Mutating a nanobody against a LysR substrate-binding domain

A glutamate on the target's N-terminal strand is the most distinctive residue of this site, since the starting nanobody reaches it with both CDR2 and CDR3. The target is a LysR substrate-binding domain-containing protein from unclassified Acidobacteriota, possibly just one domain of it. Every structure here is modelled, and every verdict on binding is a prediction from the modelled interface, not a measurement.

Target: MAIEFVATGSPREVARAIEEYAHGQGHVSAIVVPWESSATMLSMAVTSVKSDGWAIEHTNLGTITLSDLGDASTAVAVTAHDPDHAEKPKLTGLFDRFAEQLQRRFKA

Starting nanobody: EVQLLESGGGEVQPGGSLRLSCAASGFKFKRYIMSWYRQAPGKQREWVSTISLTGSTQYAESVKGRFTISRDNAKNTLYLQMSSLRAEDTAVYYCARSETGRIDAPSEESQGVWGQGTLVTVKP

Modelled complex:
């Protein structure tokens, strides 16, 4: 899955809101990756959060990029890490659902 | 009122070039993913190219390397530069505004606003 939409706010404000939203959902984590970010774009890693009672497992699901459009607007691009990987349909569904939820929650 | 208006179509010899334009009005153009589609006589409308909010581009395999999509957000205009034209490129070309934001699986159903089309004819 790959989607793009416009959110209100600066890239940093939108990133913070996405981090808090993902934390509140409890199934994914979204965190800014400083070494993949630049002056014009913030990159966020989206990982699964799964507990089996003894350990928490993290699997890379995809990336969110946040680009400043000006006028207090941010272009949000949500891209799956392995969009055609049929061997992990549950993780694909988790990411796709999260991406749709982000658009519903944050689209201006 | 939301409108898209294509222009720049015409007749051209094989190997020739054309530049299509799509003038957008009635909405904030820079906030939307934009695409070109085409429909040859007797065929279904097919996806040609998509340009993202930040300028990333995607192309149908049949046009890759020959067509270039671009946008000018200050002029609210979408472009398609076509080169090395072939007879199979003969079609009515449409610009479209995405309603879903999907860029990895372009579909006619995900487009909510269409232009009227401009005819491109590549002579035999």
């Amino acid at each position: 899955m790959a989607i793009e939409f416009v959110a209100t706010g600066s890239p940093r404000e939108v990133a913070r809101a996405i981090e808090e939203y993902a934390h509140g959902q409890g199934h994914v984590s979204a965190i800014v990756v400083p070494w993949e970010s630049s002056a014009t774009m913030l990159s966020m890693a989206v990982t699964s959060v799964k507990s089996d009672g003894w350990a928490i497992e993290h699997t890379n699901l995809g990336t969110i990029t946040l680009s400043d459009l000006g006028d207090a607007s941010t272009a949000v691009a949500v891209t799956a890490h392995d969009p055609d990987h049929a061997e992990k349909p549950k993780l694909t569904g988790l990411f796709d659902r999260f991406a749709e939820q982000l658009q519903r929650r944050f689209k201006a | 009122e939301v409108q898209l208006l294509e222009s720049g179509g015409g007749e051209v010899q094989p190997g020739g070039s054309l530049r299509l334009s799509c003038a957008a009005s009635g909405f904030k153009f820079k906030r939307y993913i934009m695409s070109w589609y085409r429909q040859a006589p007797g065929k279904q409308r097919e996806w040609v190219s998509t340009i993202s909010l930040t300028g990333s581009t995607q192309y149908a395999e049949s046009v890759k390397g020959r067509f270039t999509i671009s946008r000018d957000n200050a002029k609210n205009t979408l472009y398609l530069q076509m080169s090395s034209l072939r007879a199979e490129d003969t079609a009515v070309y449409y610009c479209a505004r995405s309603e879903t934001g999907r860029i990895d699986a372009p579909s006619e159903e995900s487009q909510g606003v269409w232009g009227q089309g401009t005819l491109v004819t590549v002579k035999p």

Numbering runs sequentially along each chain, with no antibody scheme. Mutations are always in the nanobody, and each mutant is compared with the parent, the best design so far.

The first mutant combines S98Q, R102I and D104V in CDR3. S98 has no stable contact, R102 rests against target M1 and I3, and D104 lies against target M1 and A2, hydrogen bonding to their backbone. The combination is predicted to diminish binding and is dropped. No reliable bound arrangement emerges. Valine cannot make aspartate's side-chain hydrogen bonds, which may matter, but the three effects cannot be separated.

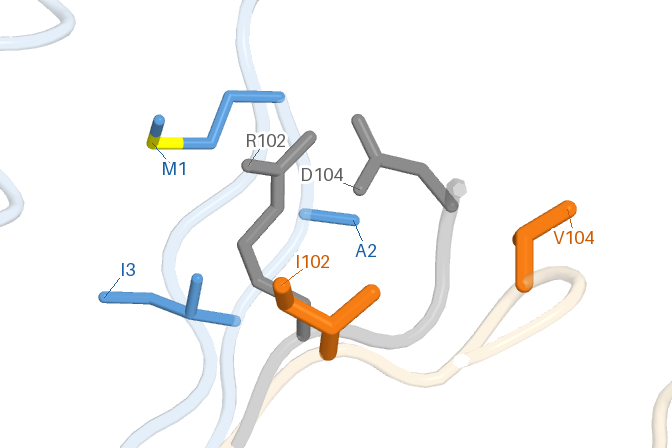
R102I and D104V beside target M1, A2 and I3, with old side chains in gray, new ones in orange and target residues in blue. Throughout, dashed lines are the polar contacts of just the one model drawn; a bond that most other predictions lack is treated as absent in the text.

R31H changes a CDR1 arginine that leans on target V6 and hydrogen bonds to target S73. This is predicted to boost binding, and the mutant becomes the parent. H31 keeps the V6 contact without the hydrogen bond, so a compact ring may suit this nonpolar spot better than a long, charged chain.

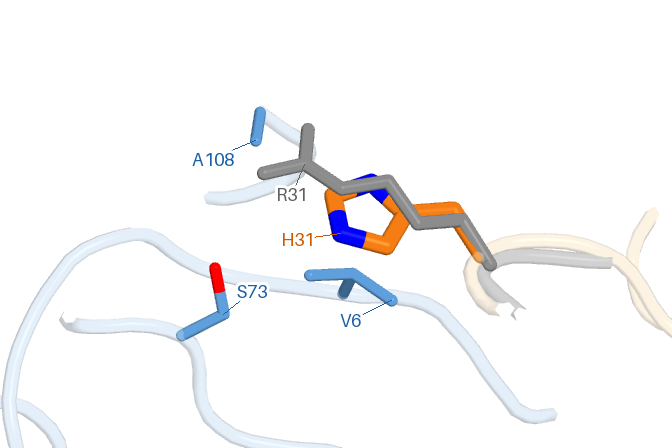
R31H with target V6, S73 and A108.

H31W and G101S come together. H31 touches target V6, while G101 in CDR3 pairs backbone to backbone with target E4. The prediction is a boost in binding, and both are carried forward. W31 spans target V6 and A108, and S101 keeps the pairing while adding a hydrogen bond to the E4 backbone. Nanobody S52 and T54 also gain hydrogen bonds to E4, although T100 loses its bond to target Q103. Broader nonpolar coverage and a fuller polar network could each contribute.

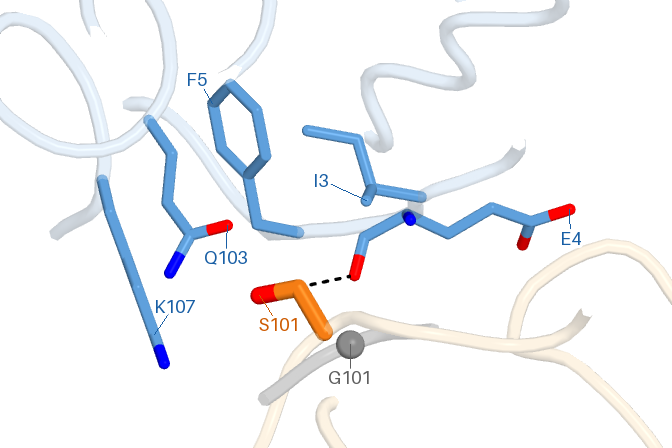
G101S with target I3, E4, F5, Q103 and K107.

S56D puts an acid in place of a CDR2 serine that only grazes target E4. Predicted binding diminishes, so the serine stays. D56 finds no lasting partner, and nanobody T54 loses its hydrogen bonds to E4. Repulsion between the two carboxylates is a likely cause.

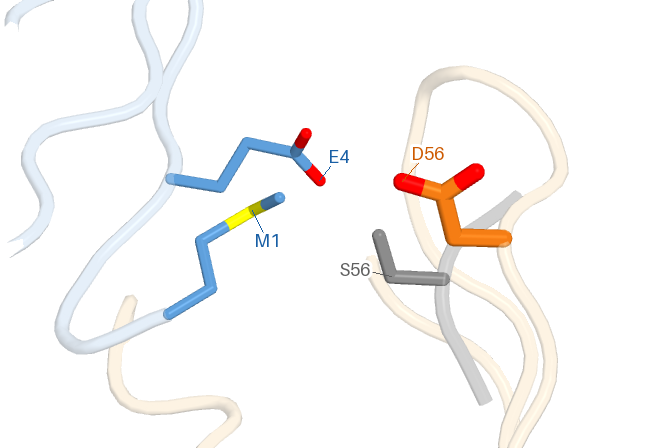
S56D with target M1 and E4.

L53Y is paired with D104R. L53 in CDR2 nestles against target E4, F5 and A75, with its backbone hydrogen bonded to E4, while D104 contacts target M1 and A2. Together they are predicted to diminish binding sharply, and neither is kept. The mutant cannot be placed on the target with confidence, so the extra bulk, the charge reversal or both could be responsible.

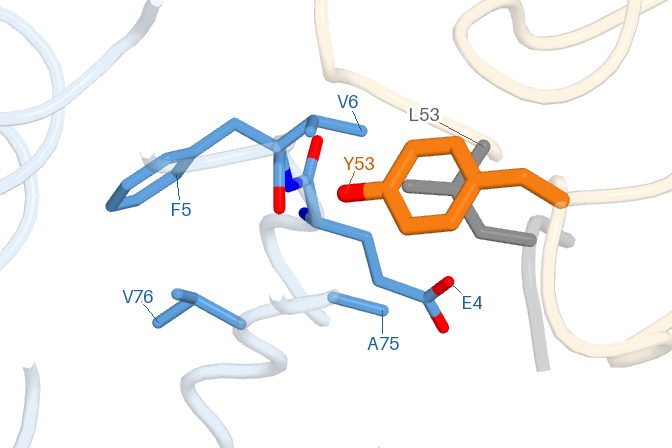
L53Y with target E4, F5, V6, A75 and V76.

L53N swaps that same leucine, with its contacts to target E4, F5 and A75, for a polar residue of similar size. Binding is predicted to diminish greatly, and leucine stays. There is no trustworthy pose to inspect, but an amide is plausibly a poor match for the nonpolar surface of F5 and A75.

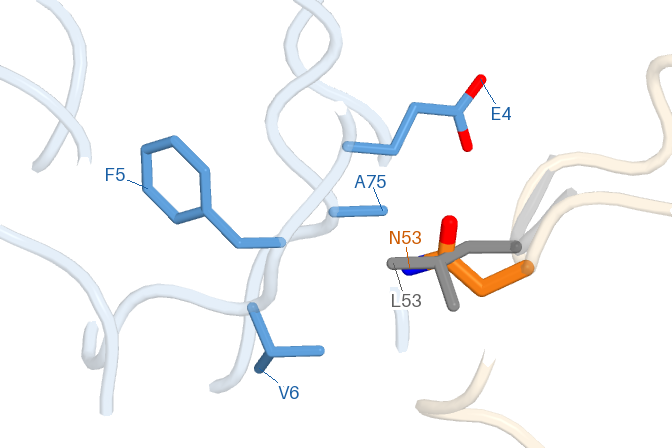
L53N laid onto the parent's pose, with target E4, F5, V6 and A75.

I33Y enlarges a CDR1 residue that makes only glancing contact with target E4. It is predicted to diminish binding severely and is discarded. With no dependable complex, the contacts do not explain why. Tyrosine might crowd the interface or disturb the neighbouring loops.

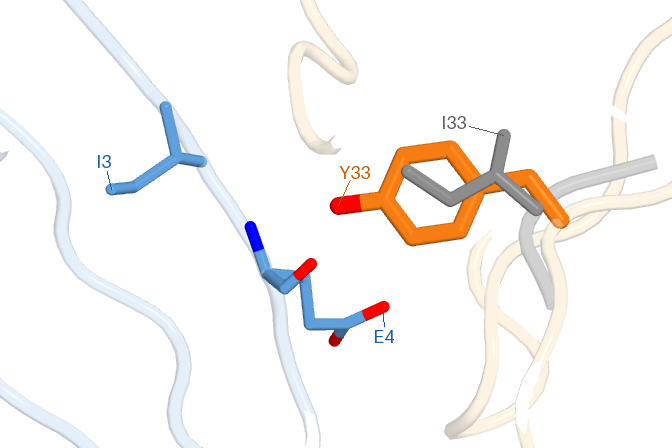
I33Y with target I3 and E4.

Next come S56R, T100S and I103V. S56 brushes target E4, T100 has no consistent partner, and I103 pairs with the backbone of target A2 while touching A2 and E4. This set is predicted to boost binding and becomes the parent. R56 hydrogen bonds to target T79, S100 stays unengaged, and V103 retains the old contacts while adding target I3. Arginine's reach and positive charge offer an explanation consistent with S56D, though this mutant does not isolate it.

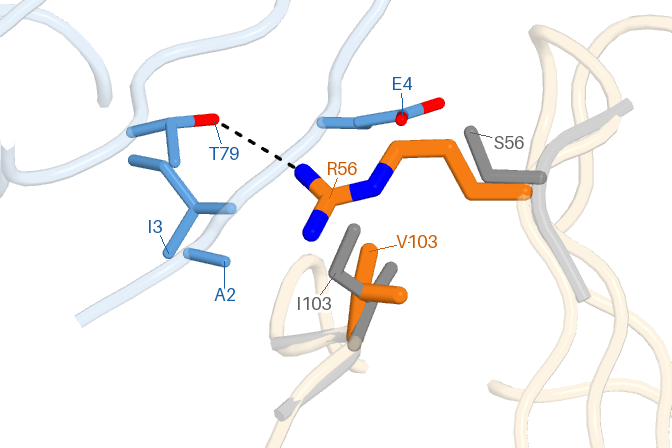
I103V and S56R with target A2, I3, E4 and T79.

R102T shortens the CDR3 arginine that lies against target I3. The change is expected to diminish binding, so arginine remains. T102 only skims target A2 and I3, and nanobody D104 loses its packing against target M1 and A2. Arginine's long aliphatic stem probably supplies useful surface and helps seat the loop.

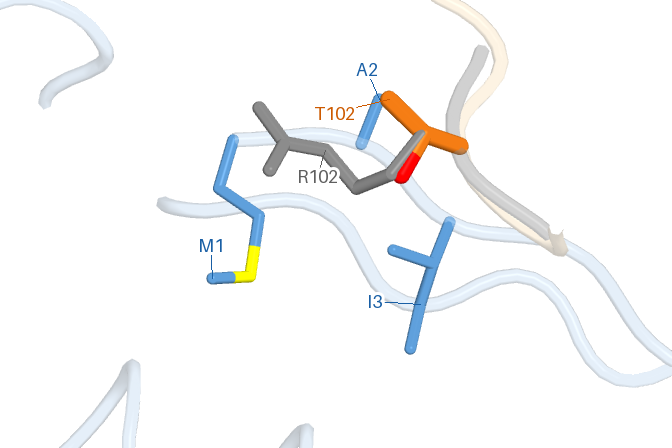
R102T with target M1, A2 and I3.

V103I restores isoleucine where valine touches target A2, I3 and E4. Predicted binding is essentially unchanged, and the parent keeps valine. I103 preserves the backbone pairing with A2 but gives up the I3 contact. Either branched residue seems adequate, which suggests that the earlier gain owes more to S56R or T100S.

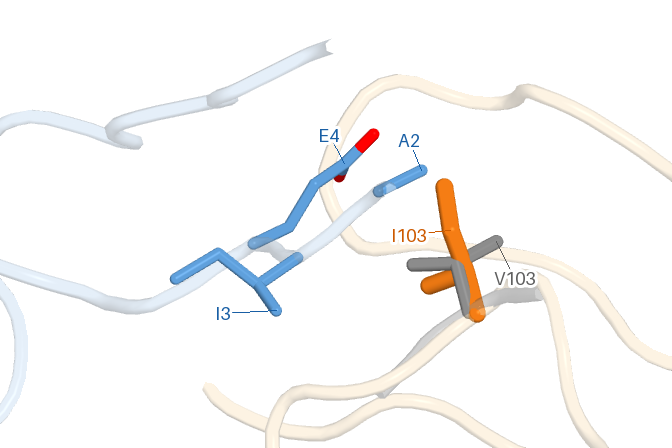
V103I with target A2, I3 and E4.

D104I replaces the aspartate that sits against target M1 and A2 and hydrogen bonds to the A2 backbone. Diminished binding is the prediction, and the parent stands. I104 touches only A2, while nanobody R102 comes away from target I3. A nonpolar side chain cannot replace the hydrogen bond, which likely helps hold this end of CDR3 against the target's N terminus.

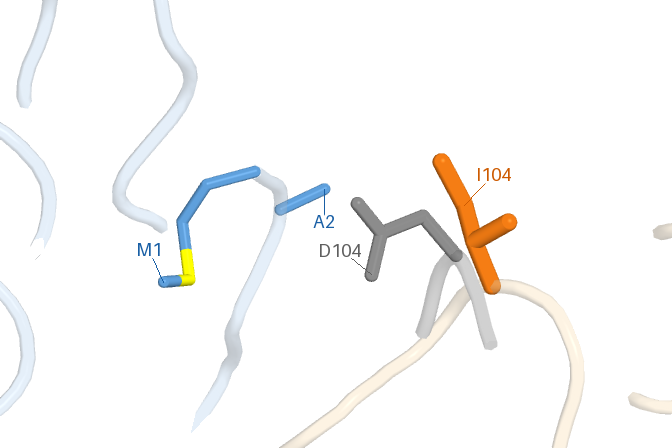
D104I with target M1 and A2.

W31S, R56H and R102E alter all three CDRs. In the parent, W31 covers target V6 and A108, R56 bonds to target T79, and R102 rests on target I3. The trio is predicted to diminish binding by a wide margin and is set aside. Each replacement makes only faint contact: S31 with target V6, H56 with target E4, and E102 with target A2 and I3. Nanobody D104 also loses its hold on target M1 and A2. Shorter side chains probably leave several patches uncovered, though the blame cannot be divided.

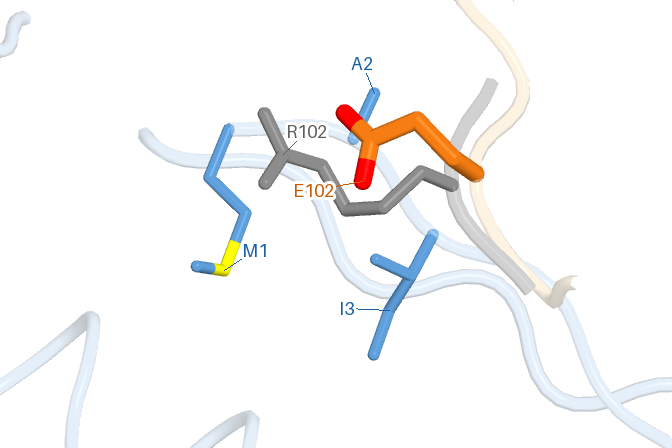
R102E with target M1, A2 and I3.

Another mutant joins W31L with S101G. W31 contacts target V6 and A108, and S101 pairs with the target E4 backbone and, in this parent, hydrogen bonds to target Q103. Modelled binding diminishes steeply, so neither mutation is retained. L31 reaches V6 but not A108, G101 keeps only the backbone pairing, and nanobody T54 stops packing against E4. The large ring, the serine hydroxyl or both appear valuable, but again the two positions change together.

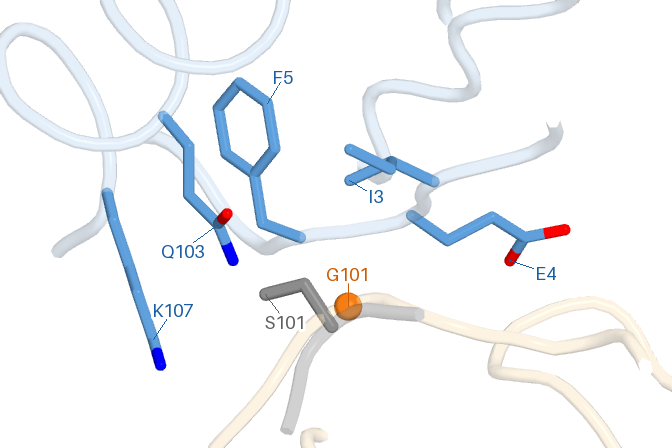
S101G with target I3, E4, F5, Q103 and K107.

L53Y now appears alone, replacing the leucine that fits against target E4, F5 and A75. It is predicted to diminish binding drastically, leaving the parent in place. No convincing pose is found, and the tyrosine evidently does this without help from D104R. Taken with L53N, the result suggests a spot that needs both nonpolar character and limited size.

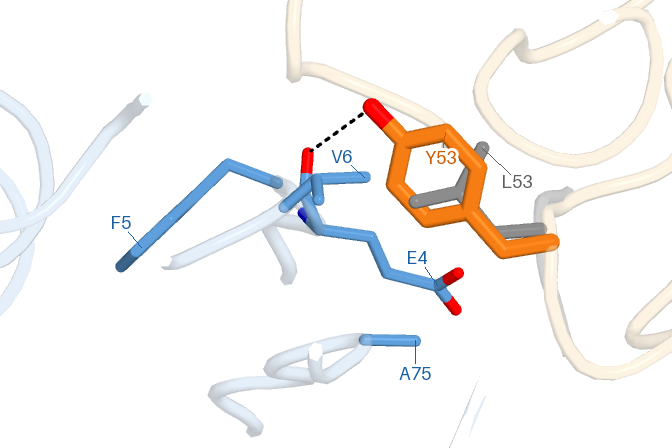
L53Y with target E4, F5, V6 and A75.

S52R, S101Y and R102K are made together. S52 hydrogen bonds to target E4, S101 bonds to target E4 and Q103, and R102 touches target I3. The computed result is greatly diminished binding, and the mutant is dropped. Y101 keeps the backbone pairing, lies against target F5, Q103 and K107, and hydrogen bonds to K107. However, R52 touches E4 without a hydrogen bond, nanobody T54 loses E4 entirely, and K102 scarcely reaches target A2 and I3. The tyrosine's new contacts apparently cannot offset the losses around the glutamate and its strand.

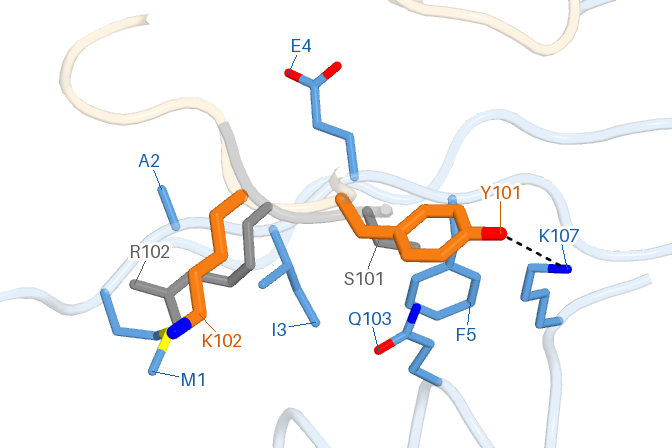
S101Y and R102K with target M1, A2, I3, E4, F5, Q103 and K107.

K30M changes a CDR1 lysine that forms a salt bridge with target D71 in the starting design but bonds to the backbone of target L69 in the parent. Binding is predicted to stay about level, and lysine is kept. M30 rests against L69, so a nonpolar contact may be replacing a polar one of similar worth.

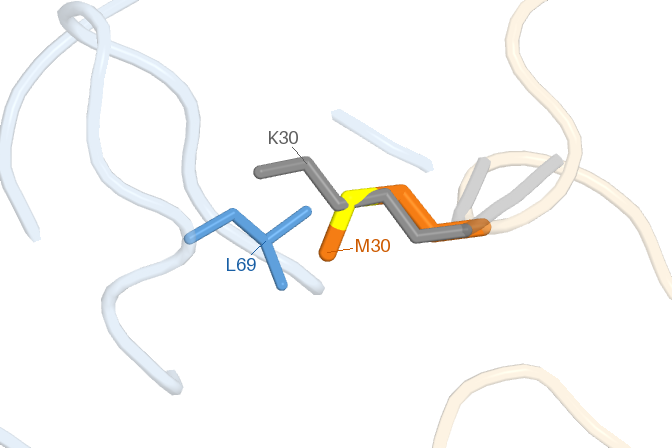
K30M with target L69.

The best design overall carries R31W, S56R, T100S, G101S and I103V. It is predicted to bind far better than the starting nanobody, with moderate confidence in the modelled interface.

Final nanobody: EVQLLESGGGEVQPGGSLRLSCAASGFKFKWYIMSWYRQAPGKQREWVSTISLTGRTQYAESVKGRFTISRDNAKNTLYLQMSSLRAEDTAVYYCARSESSRVDAPSEESQGVWGQGTLVTVKP

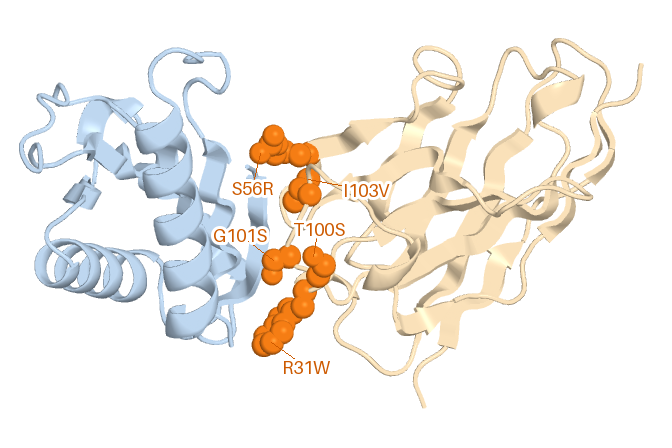
The whole final complex, with the target in pale blue, the nanobody in pale orange and side chains that differ from the start as orange spheres.

The predictions favor a binder that follows the target's N-terminal strand, pairing its backbone at 101 and 103 with target E4 and A2, and surrounding E4 with the small hydroxyl residues S52 and T54. They favor leucine at 53 against target F5 and A75, arginine at 102 over target I3, and aspartate at 104 for the target A2 backbone. Tryptophan at 31 over target V6 and A108, serine at 101, and arginine at 56 reaching target T79 also look favorable, though their support comes from combined mutations. Position 103 accepts valine or isoleucine, and position 30 accepts lysine or methionine.

The predictions argue against a polar or bulky aromatic residue at 53, tyrosine at 33, an acid at 56, a short side chain at 102 and a nonpolar one at 104. They also disfavor gaining contacts elsewhere at the cost of the hydrogen bonds around target E4.